Client: The target is an AfsR/SARP family transcriptional regulator from Micromonospora echinofusca: MEDRLEAELACGRHREITPELEILTATEPLRERLCHQFMLALYRSGRQVDALRVYRRTREALIDGLGLEPGRSLQELQHRILEHDTKIQVPALVG

The starting nanobody, numbered sequentially along its chain, is: QVQLVESGGGLVQPGGSLRLSCAASGFTLSNAVMGWYRQAPGKQRELVARFLNGGRTLYADSVKGRFTISGDNAKNTVYLQMNSLKPEDTAVYYCNAVLVDEDGYYSPDPYWGQGTQVTVSS

Structure prediction before any mutation:
Amino acid sequence: MEDRLEAELACGRHREITPELEILTATEPLRERLCHQFMLALYRSGRQVDALRVYRRTREALIDGLGLEPGRSLQELQHRILEHDTKIQVPALVG
Amino acid sequence: QVQLVESGGGLVQPGGSLRLSCAASGFTLSNAVMGWYRQAPGKQRELVARFLNGGRTLYADSVKGRFTISGDNAKNTVYLQMNSLKPEDTAVYYCNAVLVDEDGYYSPDPYWGQGTQVTVSS
Repeated sequence: MEDRLEAELACGRHREITPELEILTATEPLRERLCHQFMLALYRSGRQVDALRVYRRTREALIDGLGLEPGRSLQELQHRILEHDTKIQVPALVG
Repeated sequence: QVQLVESGGGLVQPGGSLRLSCAASGFTLSNAVMGWYRQAPGKQRELVARFLNGGRTLYADSVKGRFTISGDNAKNTVYLQMNSLKPEDTAVYYCNAVLVDEDGYYSPDPYWGQGTQVTVSS
């Protein structure tokens, strides 16, 4: 499942998988890779505010469920979204 | 197979000290985030202390300055030194492990030990 979603992101299908990722992350909020994929799909769709909201929700779930701040990969993505890092952005969405 | 075995609990007077141990098997400590939780009768399980990446530690406010988490990678064992114990520290203490994969994601399913009882009473 996560490997398929990763491949679809690599193919630029961020908009197609966003509804699926919304359901999956609501159902399994502690699965950080799913949450990372959802944040990236949202960001690439021009929805950076929504991506940061997913990060906050995931952080709260991780603290409640595992007693942990988010892991390294999730924190790195949040940081890059806050800096508006063009290396993770796709060109078609904010015009 | 992942196992966590706690030891070192017991009965102690207020102001006393105990050292809890958690022997881990089935993984190395470097591949997990280790911590201690406790649960008093009728209460929810609460975090007591946890390792964080980068050598940092996290403590519940109620135990800061009295409890110290430490680890010994060679023995694959985590410790909780508990000083200045109070009656409100009475609980079953649980070792907890959250495995971390090579990409830096936490496993969503933590492992727990069976617990060790700590009783602080006069």

Consultant: Every structure and binding outcome here is predicted, not measured.

Client: Does Tyr106Thr reduce the binder's affinity for the target?

Consultant: Yes, the prediction drops sharply. Tyr106, in the binder's CDR3, lies against the target's Glu32, Leu66, Leu68, Pro70 and Gly71, and hydrogen-bonds to Glu32 and the Glu69 backbone. With threonine, no reliable pose emerges, probably because it is too short to span that surface.

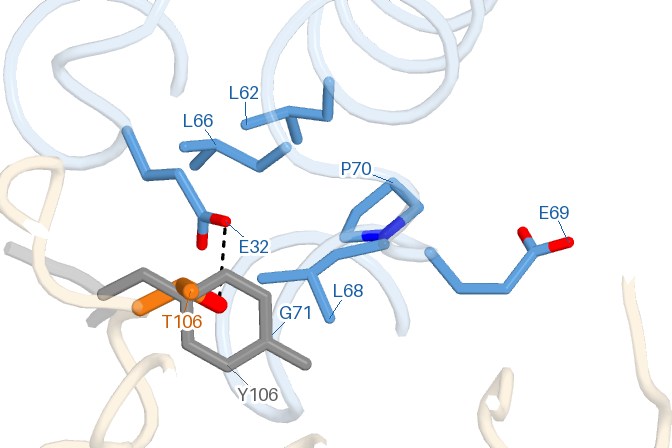
Tyr106Thr near target Glu32, Leu66 and Leu68 through Gly71, with the old side chain gray, the new one orange and target residues blue. Each close-up shows one of several predicted models, with close polar atoms joined by dashes; the text counts only contacts that most of the models share.

Client: Characterise the effect of Arg50Lys, Tyr105Phe and Ser107Trp together.

Consultant: Neutral: predicted binding is about the same. In CDR2, Lys50 hydrogen-bonds to the target's Gly67 backbone, where arginine bonded to Leu66 and rested on Leu68. In CDR3, Phe105 keeps tyrosine's contacts with Glu32, Arg33, His36 and Ser73, while Trp107, like serine, only grazes Leu66. The binder's Asp101 and Asp103 gain salt bridges to Arg33, so gains and losses may cancel.

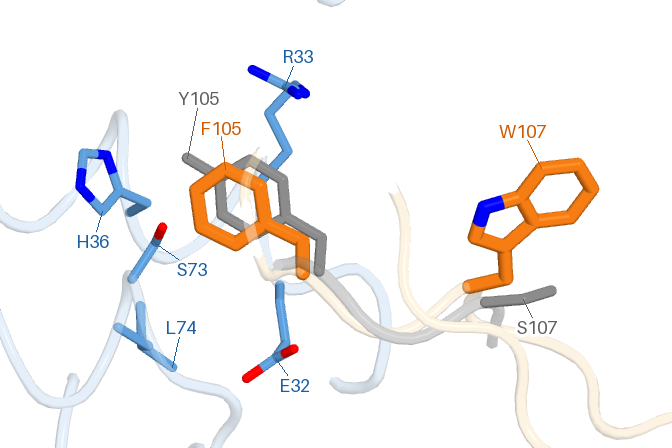
Tyr105Phe and Ser107Trp, with target Glu32, Arg33, His36, Ser73 and Leu74.

Client: Give me a call on Asn53Glu: keep, cut, or indifferent?

Consultant: Keep; predicted binding improves, making this the reference. Asn53 in CDR2 has no lasting contact, whereas glutamate just reaches the target's Arg72. Opposite charges plausibly help, though the contact is marginal.

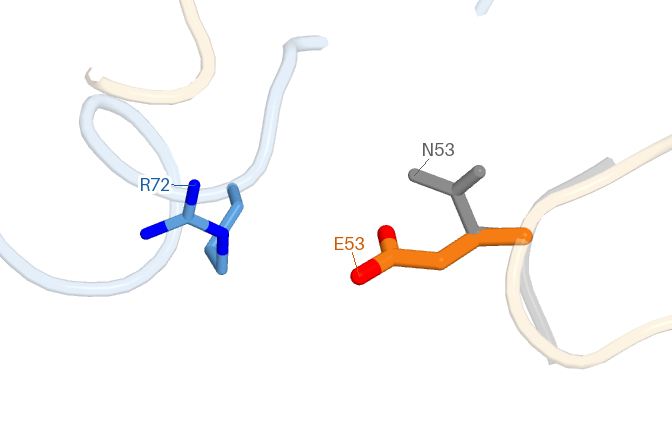
Asn53Glu beside target Arg72.

Client: Does Tyr105Val weaken binding?

Consultant: Yes, greatly in the prediction, which finds no dependable pose. The tyrosine ring lies against the target's helical residues Glu32, Arg33, His36 and Ser73, and a short, branched valine presumably cannot cover them.

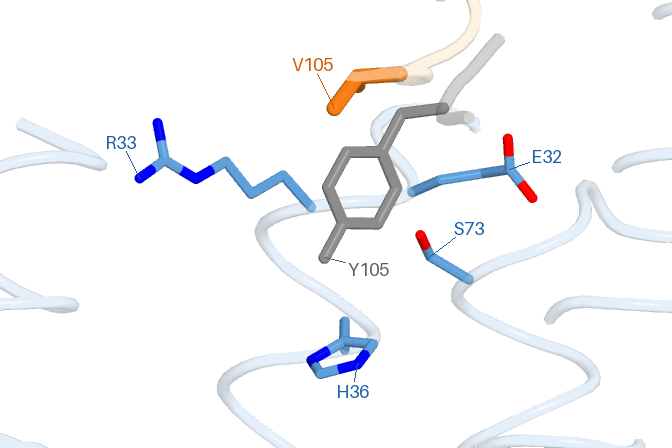
Tyr105Val laid onto the earlier design's pose, with target Glu32, Arg33, His36 and Ser73.

Client: How would you characterise Val33Gly with Val100Gln?

Consultant: Unfavourable: predicted binding suffers. Glycine in CDR1 gives up most of valine's contact with the target's Leu68, and the binder's Tyr106 loses Leu66. Gln100 in CDR3 adds a hydrogen bond to the target's Arg72 backbone, where valine made no steady contact. The lost packing may outweigh it, but this mutant cannot separate the changes.

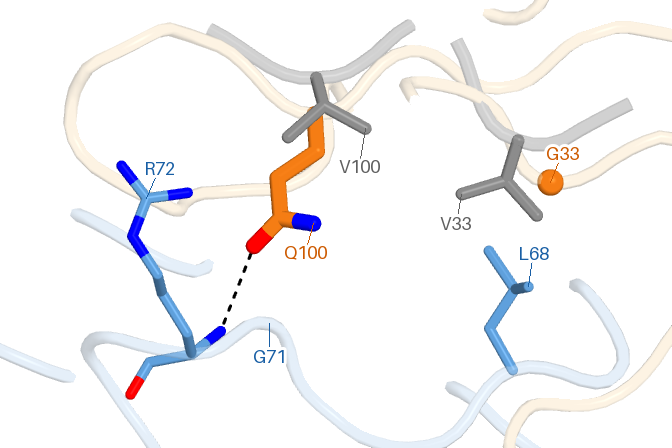
Val100Gln and Val33Gly, with target Leu68, Gly71 and Arg72.

Client: What is your call on Tyr105Phe with Pro108Leu?

Consultant: Cut; modelled binding is far worse. Phe105 holds the same contacts, and the salt bridges to the target's Arg33 reappear. But Leu108 in CDR3 touches only Arg31, where proline also touched Leu30, and the binder's Val33 and Tyr106 lose Leu68 and Leu66 respectively. Removing a rigid proline may unsettle the loop in this setting.

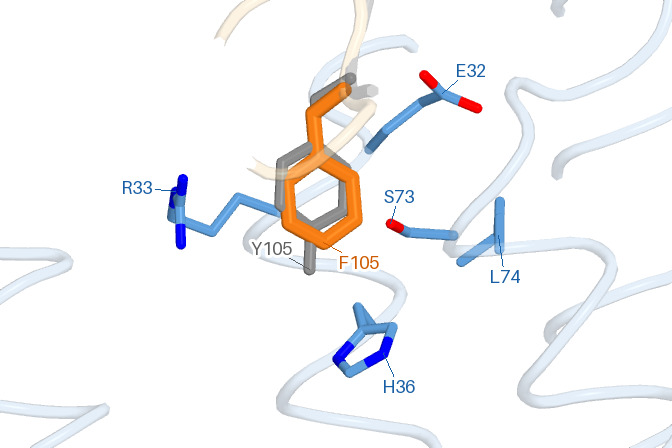
Tyr105Phe with target Glu32, Arg33, His36, Ser73 and Leu74.

Client: Does Leu52Gln with Tyr105Phe lower affinity?

Consultant: No, it raises predicted affinity and becomes the reference. Leu52 in CDR2 has no steady partner, but glutamine's amide hydrogen-bonds to the target backbone at Gly67 and Glu69, and the side chain rests on Leu68. Phe105 keeps the ring contacts, the binder's Asp101 again pairs with Arg33, and framework Tyr37 bonds to the Leu66 backbone. Glutamine seems well suited to this target loop, though credit belongs to the pair.

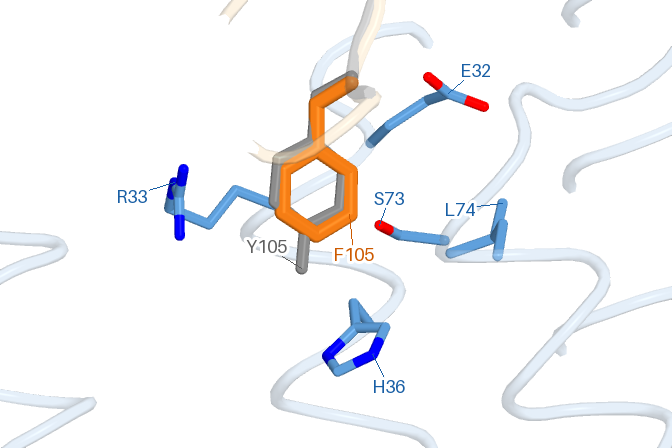
Tyr105Phe among target Glu32, Arg33, His36, Ser73 and Leu74.

Client: Characterise the combination Gln52Leu, Glu53Gly and Phe105Tyr.

Consultant: Strongly unfavourable for predicted binding. Leu52 forfeits the backbone bonds, and Gly53 loses the salt bridge that Glu53 makes with the target's Arg72 in the reference. Tyr105 packs as phenylalanine does, yet both aspartate bridges to Arg33 vanish. Those bridges have so far accompanied Phe105, suggesting that tyrosine's hydroxyl interferes with them.

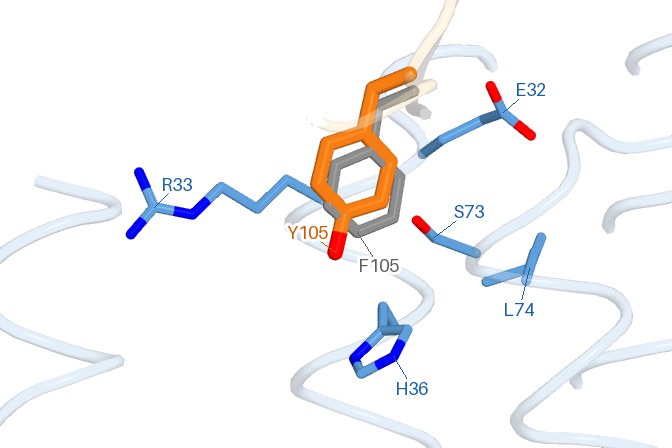
Phe105Tyr with target Glu32, Arg33, His36, Ser73 and Leu74.

Client: Keep or cut Phe105Val, Tyr106Asn and Ser107Glu as a set?

Consultant: Cut; expected binding worsens greatly. Val105 only skims the target's Glu32, Arg33 and Ser73. Asn106 still hydrogen-bonds to Glu32 and the Glu69 backbone but loses Leu66, Pro70 and Gly71, and Glu107 gives up serine's faint contact. Polar bonds apparently cannot replace the surface of two rings.

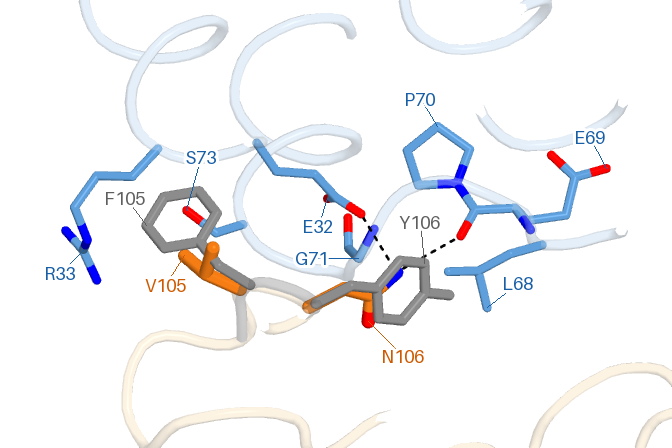
Tyr106Asn and Phe105Val, with target Glu32, Arg33, Leu68 through Gly71, and Ser73.

Client: Does Val98Ile reduce affinity?

Consultant: Yes, predicted affinity falls steeply. Both side chains at this CDR3 position sit against the target's Leu66 and Leu68, so the contacts don't explain it. Crowding by the extra carbon is one possibility.

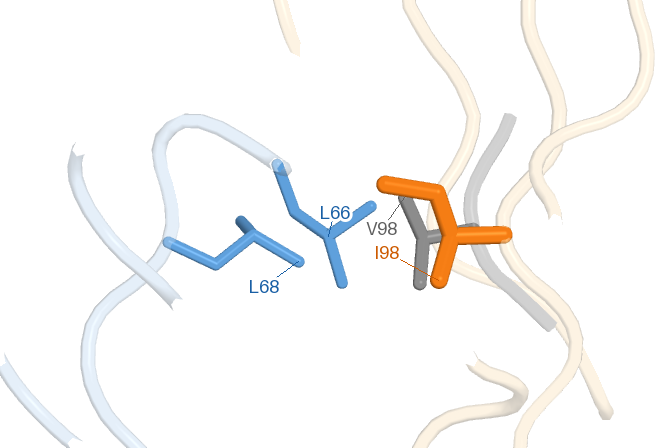
Val98Ile against target Leu66 and Leu68.

Client: Characterise the effect of Val33Gly, Leu58Tyr and Pro108Leu.

Consultant: Favourable: predicted binding improves, and all three enter the reference. Tyr58 in CDR2 lies on the target's Gly67, where leucine had no steady contact; a glycine leaves backbone open to a flat ring. Gly33 again keeps little contact with Leu68, but Leu108 now retains both Leu30 and Arg31. Framework Leu47 gains the target's Leu66 as Tyr37 and Tyr106 lose it, and Gly104 bonds to the Ser73 backbone. Two of these changes appeared in weaker mutants, so context seems to matter, and Tyr58 cannot be credited alone.

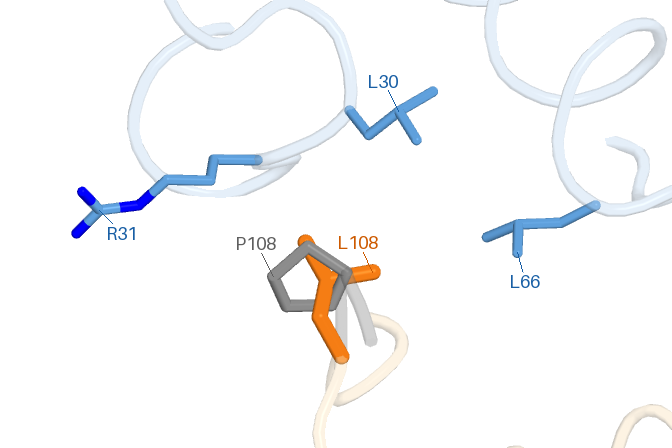
Pro108Leu with target Leu30, Arg31 and Leu66.

Client: Your call on Arg56Gly with Val98Pro?

Consultant: Indifferent; predicted binding is flat, so the reference stands. Arg56 in CDR2 forms a salt bridge with the target's Glu69 but also sits near its positive Arg59. Glycine removes both attraction and repulsion, which may balance. Pro98 keeps valine's contact with Leu68.

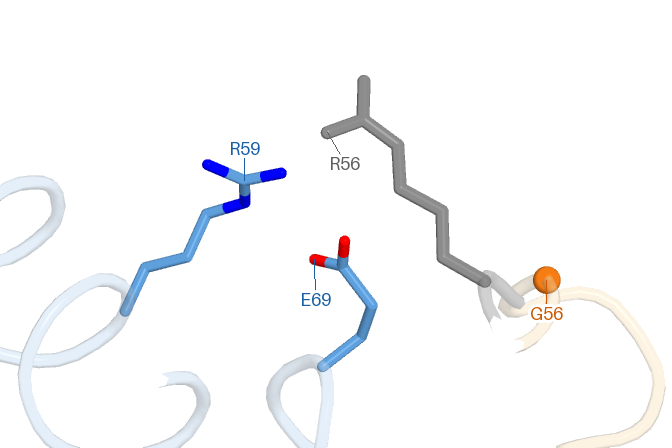
Arg56Gly near target Arg59 and Glu69.

Client: Does Phe105Thr cost affinity?

Consultant: Yes, a great deal in the model. Of the ring's four target partners, threonine keeps only Glu32, and the binder's Gln52 also lets go of Glu69. As with valine, a small side chain seems unable to fill this site.

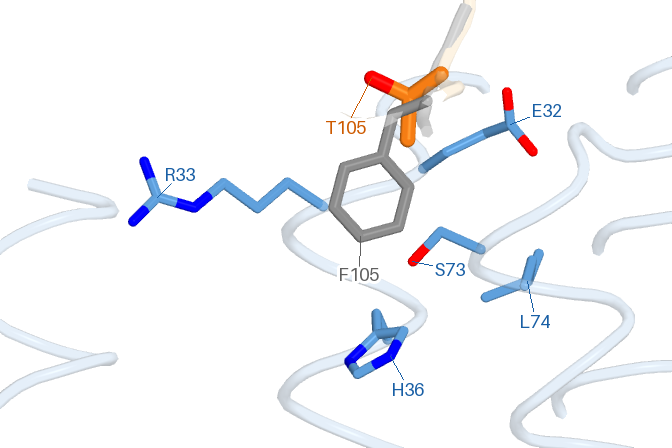
Phe105Thr with target Glu32, Arg33, His36, Ser73 and Leu74.

Client: How do you characterise Tyr58Glu with Asp103Gly?

Consultant: Unfavourable: computed binding suffers badly. Glu58 hardly reaches the target's Gly67, and the binder's Leu47 loses Leu66. Gly103 keeps the backbone bond to Ser73 but has no side chain to pack or pair with Arg33. Either loss could be responsible.

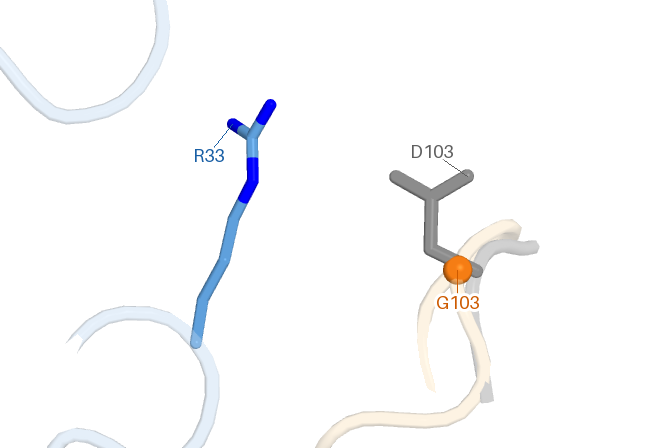
Asp103Gly beside target Arg33.

Client: Give me a call on Asp101Tyr with Asp103Pro.

Consultant: Cut; predicted binding is much worse, with no trustworthy pose. Both CDR3 charges that pair with the target's Arg33 are gone, a likely cause. Proline may also distort the backbone that bonds to Ser73.

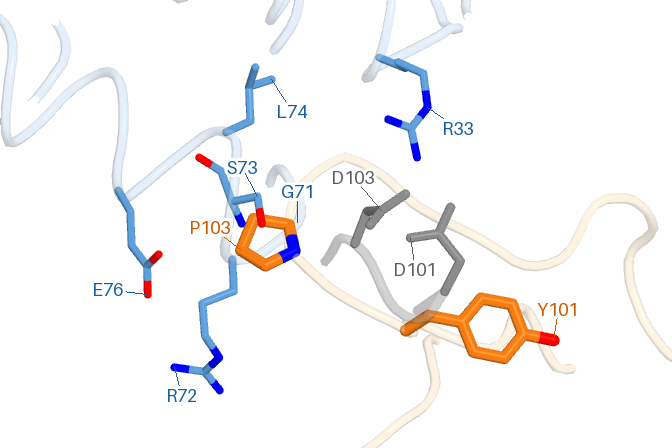
Asp103Pro and Asp101Tyr laid onto the earlier design's pose, with target Arg33, Gly71 through Leu74, and Glu76.

Client: Does Val100Gln alone reduce affinity?

Consultant: No, predicted affinity rises, and it joins the reference. Valine has no steady contact, while the longer, polar glutamine hydrogen-bonds to the target's Arg72 backbone, although the binder's Leu108 loses Arg31. The same bond formed in the earlier, weaker pairing with Val33Gly, but here glutamine is the only change, so it earns the credit in this background.

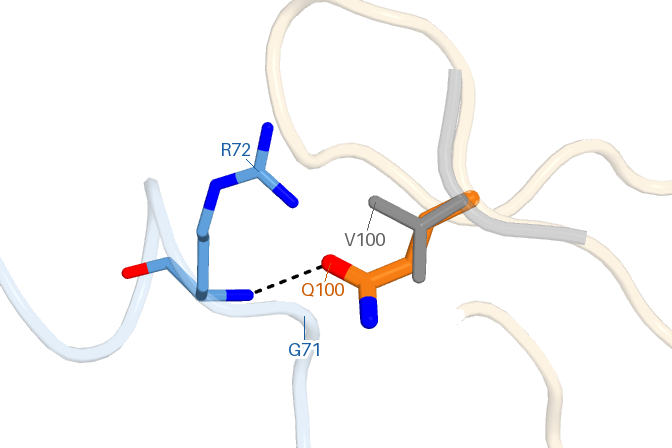
Val100Gln with target Gly71 and Arg72.

Client: Which design is best overall?

Consultant: That last mutant, which has a confidently modelled interface and is predicted to bind far better than the start. It carries Val33Gly, Leu52Gln, Asn53Glu, Leu58Tyr, Val100Gln, Tyr105Phe and Pro108Leu: QVQLVESGGGLVQPGGSLRLSCAASGFTLSNAGMGWYRQAPGKQRELVARFQEGGRTYYADSVKGRFTISGDNAKNTVYLQMNSLKPEDTAVYYCNAVLQDEDGFYSLDPYWGQGTQVTVSS

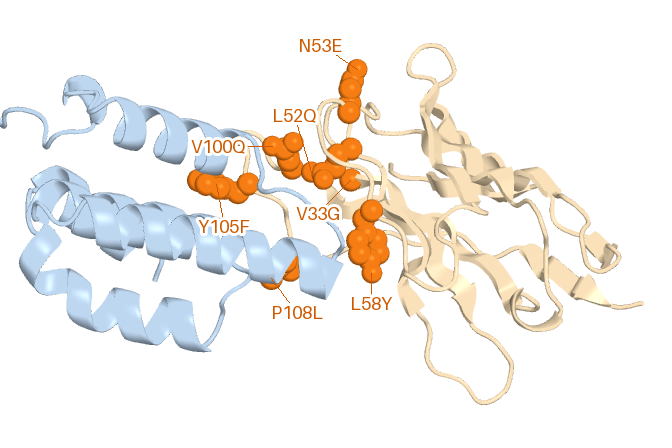
The whole final complex, target pale blue and binder pale orange, with side chains that differ from the start as orange spheres.

Client: What does this target want from a binder?

Consultant: The predictions favor two aromatic rings in CDR3: Phe105 against the target's Glu32, Arg33, His36 and Ser73, and Tyr106 across Glu32, Leu68, Pro70 and Gly71. Beside them, acidic Asp101 and Asp103 pair with the target's Arg33.

They also favor side chains that engage target backbone: Gln100 at Arg72, Gln52 at Glu69, Arg50 at Leu66 and the Tyr58 ring over Gly67, though only Gln100 is tested alone. The binder's Leu47, Val98 and Leu108 supply nonpolar contact with Leu66, Leu68 and Leu30 respectively. Glu53 helps when introduced, but has no steady contact in the final model.

On these predictions, avoid small side chains at binder positions 105 and 106, isoleucine at 98, and combinations that strip the acids facing Arg33. Treat Gly33 and Leu108 as dependent on the surrounding sequence.